Let's start on the surface of our target, an anti-sigma factor antagonist from Promicromonosporaceae. The binder covers a patch of helices and adjoining loops, where hydrophobic side chains mix with small polar ones and acidic residues lie to either side.

Here is the target: MDHDSSSDPGPNSGIASRTTEEATVLTLWGEVDAALREAASDAMAALAGRGTAHPIVLDTRDVTFIDSSGVAFILQVYMLGQETGTSVSLYQPSEAVAEVLEMVGMGGRIPLAEAEPAGRAG

And here is our starting minibinder, 66 residues long: SYAIFNRLNAEFRRLYEQYVKAKAAGSEEAKRLREILTPLLRFIIAGYLRADAEYAEAKRLGLPTN

Structure prediction before any mutation:
């Protein structure tokens, strides 16, 4: 039996941003709810600091639960893209994310990213 | 300005958990719960979007945000 050998596991839920040469990637995981308000605010600030040149990719494949506050964050990112002419896409939305987006009438409205968001050789 | 929508969002989570169970069981209750959850979710999202816009504007103007 092999246990998880990590002695300092990361947070069970979160929102993180990273910037590659091609995109700003927002990774959401776990339970995306109001407890993540500070992380969401930090991610929005990071997007504003980068300006409008980079496509934005929402990687939501590891989201296990999302509520109204989480959907509001996704919509804010999408609206920022619309306001600034920056493309916004979803990479592999989890069933939880896809279901709540469908409920609010956003099913299929945010384009899907075709490839895993990673840096590329210049 | 978040407090009322946080309370409603807790109710959303409670009903959503019932919905997931009903859906897994093939129960007709899943349809009824989805009919309740859909407008509730939309209402709460609109509330959060408005509250976030108010927070960002207050921060931009140097006004209290807590």
């Amino acid at each position: 039996m092999d246990h998880d050998s990590s002695s300092d596991p990361g947070p069970n839920s979160g929102i993180a941003s990273r910037t590659t040469e091609e995109a700003t990637v927002l990774t959401l995981w776990g339970e995306v709810d109001a407890a993540l308000r500070e992380a969401a605010s930090d991610a929005m600030a990071a997007l504003a600091g980068r300006g409008t040149a980079h496509p934005i990719v929402l990687d939501t494949r590891d989201v296990t639960f999302i509520d109204s506050s989480g959907v509001a964050f996704i919509l804010q990112v999408y609206m920022l893209g619309q306001e600034t002419g920056t493309s916004v896409s979803l990479y592999q939305p989890s069933e939880a994310v896809a279901e709540v987006l469908e409920m609010v009438g956003m099913g299929g409205r945010i384009p899907l990213a075709e490839a895993e968001p990673a840096g590329r050789a210049g | 300005s978040y407090a009322i929508f946080n309370r409603l969002n807790a109710e959303f989570r409670r009903l959503y958990e019932q919905y997931v169970k009903a859906k897994a069981a093939g129960s007709e209750e899943a349809k009824r719960l989805r009919e309740i959850l859909t407008p509730l979710l939309r209402f709460i999202i609109a509330g959060y979007l408005r509250a976030d816009a108010e927070y960002a504007e207050a921060k931009r103007l140097g006004l209290p945000t807590n």

Every structure and binding effect here is computed, with no laboratory measurement behind it. Each mutant is made from, and compared with, the best design so far, which we'll call the template.

## Arg42Tyr

If Arg42Tyr is introduced into the binder, binding is predicted to weaken. This arginine, on helix 2, hydrogen-bonds to the backbone of target Met103 and rests against Val104. The tyrosine can't be placed reliably, so we can only infer that losing those contacts hurts.

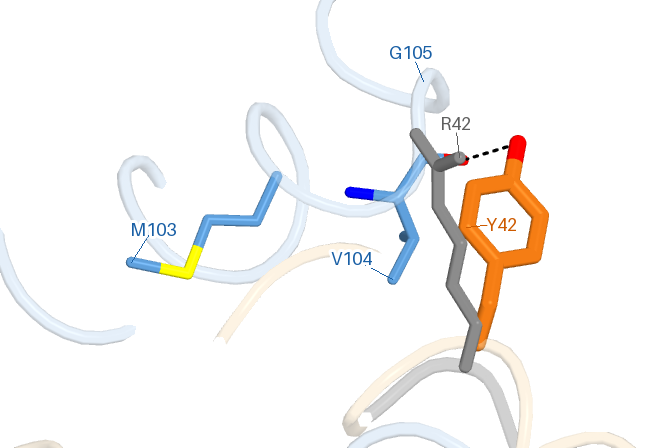
Arg42Tyr beside target Met103, Val104 and Gly105, with the old side chain gray, the new one orange and target residues blue. Each close-up shows one of several predicted models, with close polar atoms joined by dashes; some don't hold up in repeat predictions, and the text doesn't count them.

## Tyr48Thr

In the modelled complex, Tyr48Thr binds far more favorably than the template. On helix 2, the tyrosine lies against target Ser68 and Ser69, whereas threonine hydrogen-bonds to Ser68. Elsewhere a few contacts go, but binder Phe12 reaches target Phe65, and salt bridges form to target Glu95 and Glu102. Perhaps the smaller residue lets the binder seat better. We carry it forward.

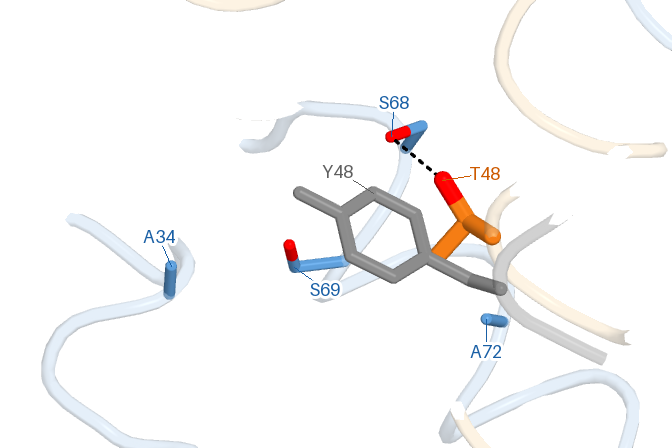
Tyr48Thr with target Ala34, Ser68, Ser69 and Ala72.

## Tyr2Gln

Carrying Tyr2Gln, the binder forms a predicted interaction that roughly matches the template's. The start of helix 1 lets go of target Arg37, and binder Asn9 loses contacts with target Asp67 and the Ser68 backbone. Apparently these can be spared. The template stays.

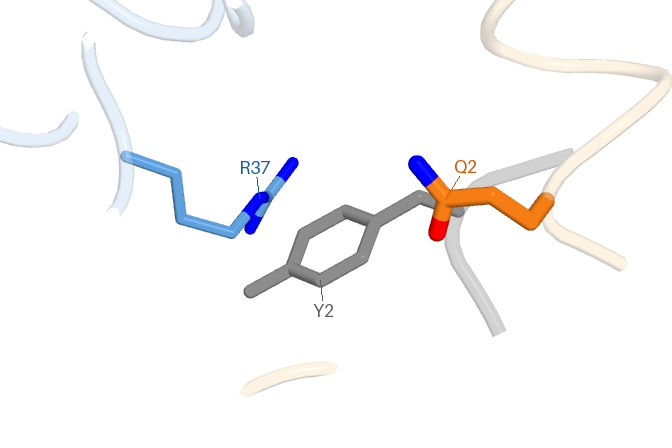
Tyr2Gln with target Arg37.

## Tyr19Ala

Set against the template, Tyr19Ala ranks about equally for predicted binding. Helix 1 loses a hydrogen bond and packing with target Glu99. Other binder residues also engage that glutamate, which may cover the loss. We keep tyrosine.

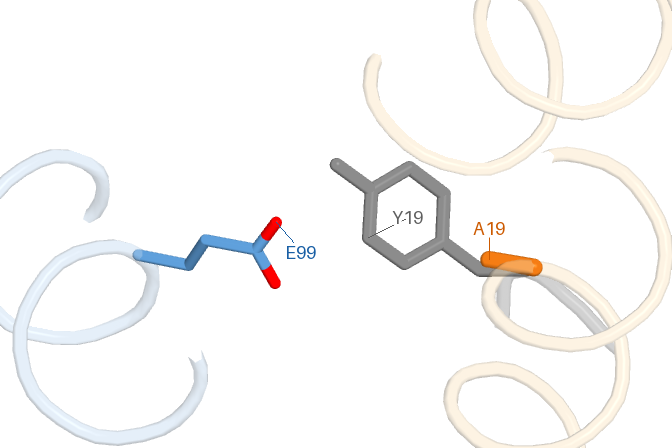
Tyr19Ala with target Glu99.

## Leu37Tyr

Once Leu37Tyr is in the sequence, expected affinity is far lower. Either side chain reaches target Met103 from helix 2, but with tyrosine, binder Arg34, Leu41 and Ile45 lose target Glu99, Val100 and Ala72, respectively. The bulky ring may shift the helix, and new contacts farther along don't compensate.

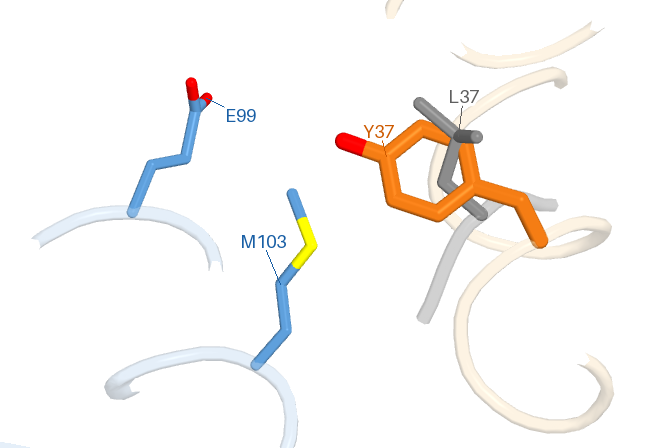
Leu37Tyr with target Glu99 and Met103.

## Ile45Val

For Ile45Val, the affinity prediction goes up. On helix 2, isoleucine touches target Ser68, Val71, Ala72 and Leu75, while valine keeps only Ser68 and Val71. The contacts alone don't explain the gain, though a shorter branch may fit more easily against this target helix. Val45 joins Thr48 in the template.

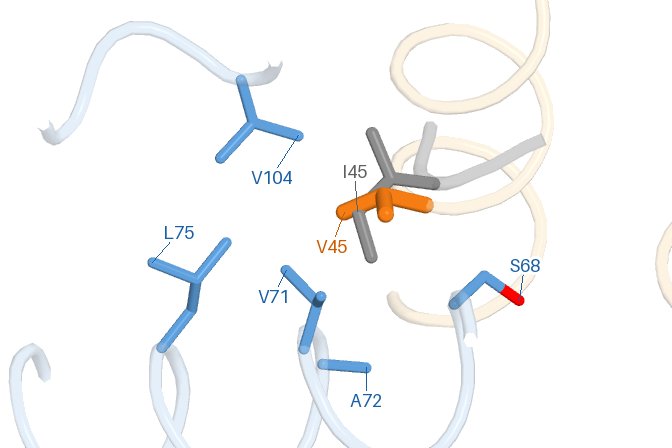
Ile45Val with target Ser68, Val71, Ala72, Leu75 and Val104.

## Leu49His

If we introduce Leu49His, modelled binding weakens. Leucine, on helix 2, lies against target Ala72 and Gln76. The more polar histidine finds no lasting partner, and binder Asp52 loses its hydrogen bond to target Gln76. The leucine probably steadies this end of the interface.

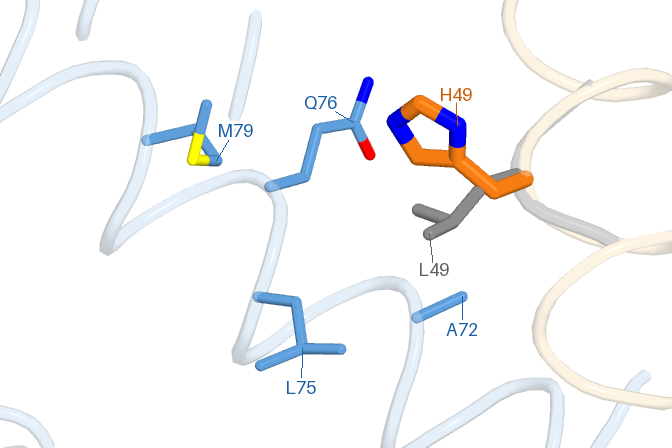
Leu49His with target Ala72, Leu75, Gln76 and Met79.

## Glu28Ala

In the computed complex, Glu28Ala binds about as favorably as the template. Neither residue makes a lasting target contact from this spot early in helix 2, which fits the outcome. We leave the glutamate in place.

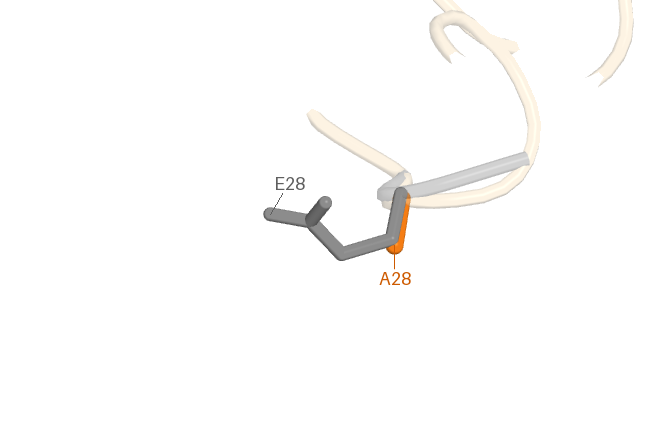
Glu28Ala, with no target residue near enough to draw.

## Leu41Gln

With Leu41Gln, the binder's predicted interaction is far weaker. Leucine reaches from helix 2 to target Ser68 and the hydrophobic cluster of Val100, Met103 and Val104. Glutamine gives up Val100 and Met103 and hydrogen-bonds to Ser68, while binder Asn9 and Thr48 each lose a hydrogen bond to that serine. The amide seems both to spoil the packing and to compete with its neighbours.

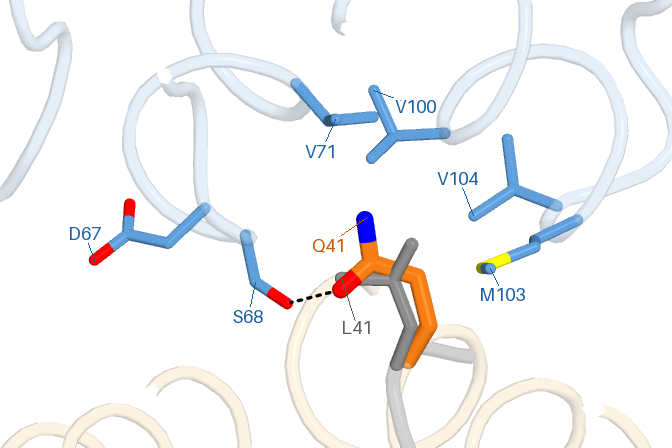
Leu41Gln with target Asp67, Ser68, Val71, Val100, Met103 and Val104.

## Arg42Pro

Benchmarked against the template, Arg42Pro ranks far lower for predicted binding. Proline's placement is uncertain. Like tyrosine, it removes the arginine that engages target Met103 and Val104. It also lacks a backbone amide hydrogen, so it may distort helix 2 as well.

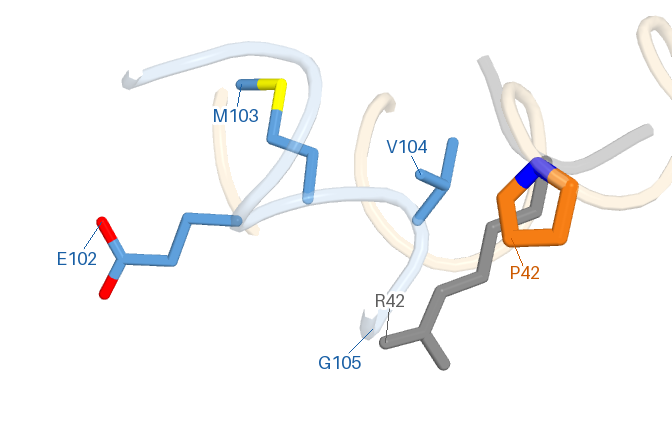
Arg42Pro with target Glu102, Met103, Val104 and Gly105.

## Phe12His

Once Phe12His is in place, computed affinity falls sharply. Phenylalanine, on helix 1, rests against target Phe65 and Asp67. Histidine keeps only Asp67, and binder Leu37 loses target Met103. A smaller, more polar ring looks like a poor partner for the target's phenylalanine.

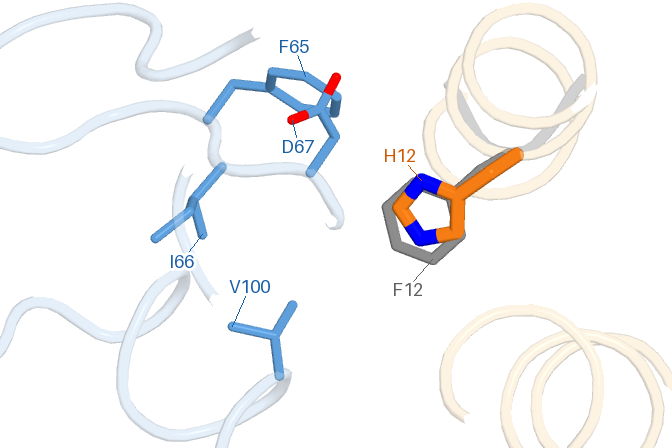
Phe12His with target Phe65, Ile66, Asp67 and Val100.

## Arg34Lys

For Arg34Lys, the affinity prediction is essentially flat. Arginine, on helix 2, forms a salt bridge with target Glu99 and touches Met103; lysine pairs with target Glu102 instead. Either positive charge seems to suit this acidic edge. We stay with arginine.

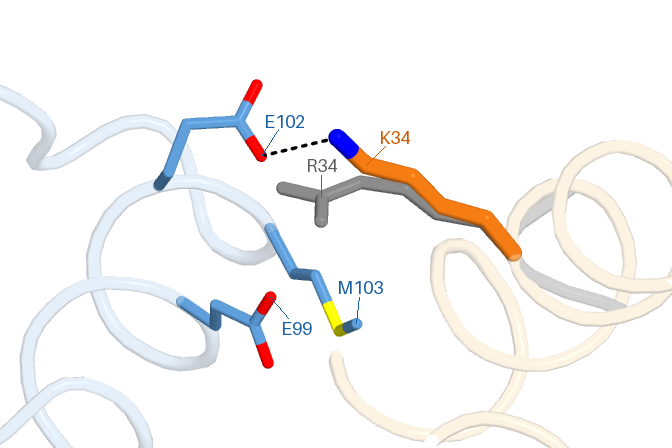
Arg34Lys with target Glu99, Glu102 and Met103.

## Phe5Val

If Phe5Val goes into the binder, binding is expected to improve. Phenylalanine, early in helix 1, has no stable target contact, and valine only grazes target Ser68, so the contacts don't account for the gain. We take Val5 into the template.

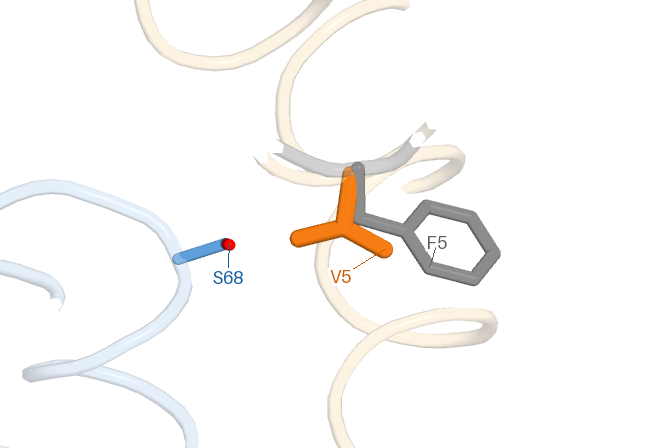
Phe5Val with target Ser68.

## Leu41Gly

In the modelled complex, Leu41Gly binds far less favorably than the template. Glycine's backbone hydrogen-bonds to target Ser68, but the leucine's packing with target Val100, Met103 and Val104 is gone, as is binder Arg42's bond to the Met103 backbone. As with glutamine, a hydrogen bond appears to be no substitute for hydrophobic packing.

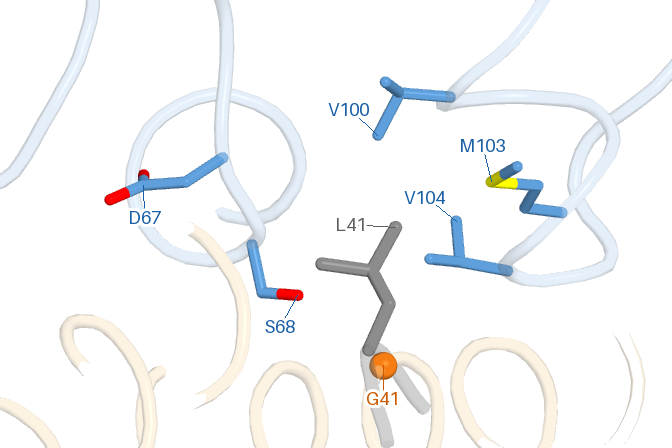
Leu41Gly with target Asp67, Ser68, Val100, Met103 and Val104.

## Ile44Tyr

Carrying Ile44Tyr, the binder forms a weaker predicted interaction. Isoleucine, on helix 2, sits against target Ser68, which tyrosine hardly brushes. Although binder Asn9 gains a hydrogen bond to target Ser69, the large ring probably fits this spot less well.

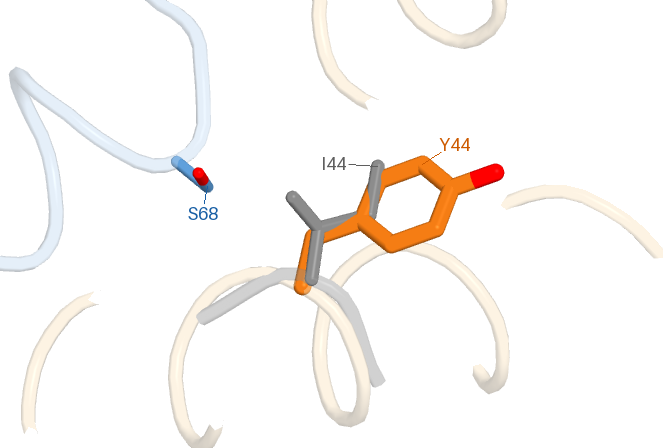
Ile44Tyr with target Ser68.

## Thr38Val

Compared with the template, Thr38Val ranks about level for predicted binding. These similarly shaped residues both touch target Met103 from helix 2, suggesting that the hydroxyl adds little. Threonine stays.

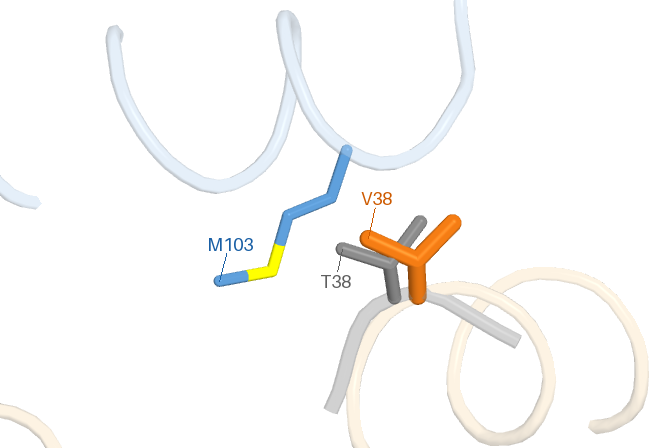
Thr38Val with target Met103.

## Phe12Asn

Once Phe12Asn is in the sequence, expected affinity is far lower. Asparagine holds neither target Phe65 nor Asp67, and a new contact between binder Tyr19 and target Met103 doesn't make up for it. Together with histidine, this suggests a need for a large nonpolar side chain.

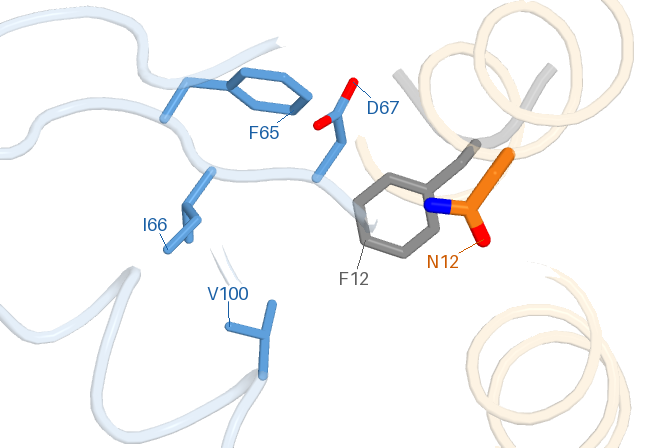
Phe12Asn with target Phe65, Ile66, Asp67 and Val100.

## What this target wants

The best design in the series carries Phe5Val + Ile45Val + Tyr48Thr, and it is predicted to bind far better than the start.

Here is its sequence: SYAIVNRLNAEFRRLYEQYVKAKAAGSEEAKRLREILTPLLRFIVAGTLRADAEYAEAKRLGLPTN

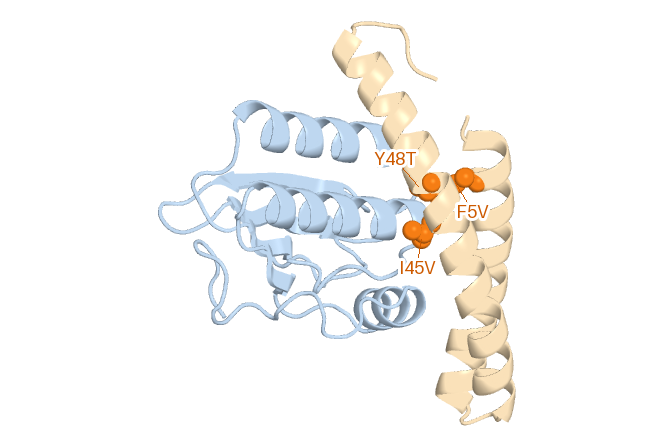
The final complex, with the target pale blue, the binder pale orange and the side chains that differ from the start as orange spheres.

So what do the predictions favor? First, hydrophobic anchors: binder Phe12 against target Phe65, and binder Leu41 against target Val100, Met103 and Val104. In support, they favor arginine at binder position 42, reaching the target's Met103 backbone, and leucine at 49, against target Ala72 and Gln76.

Around target Ser68, they favor compact, branched residues on the binder: Val5, Ile44, Val45 and the hydrogen-bonding Thr48. Binder positions 2, 19, 28, 34 and 38 each tolerate the one substitution tried, although at 34 it preserves the positive charge.

And they advise against polar or tiny replacements for the anchors, histidine at binder position 49, proline at 42, and tyrosine at 37, 42, 44 or 48.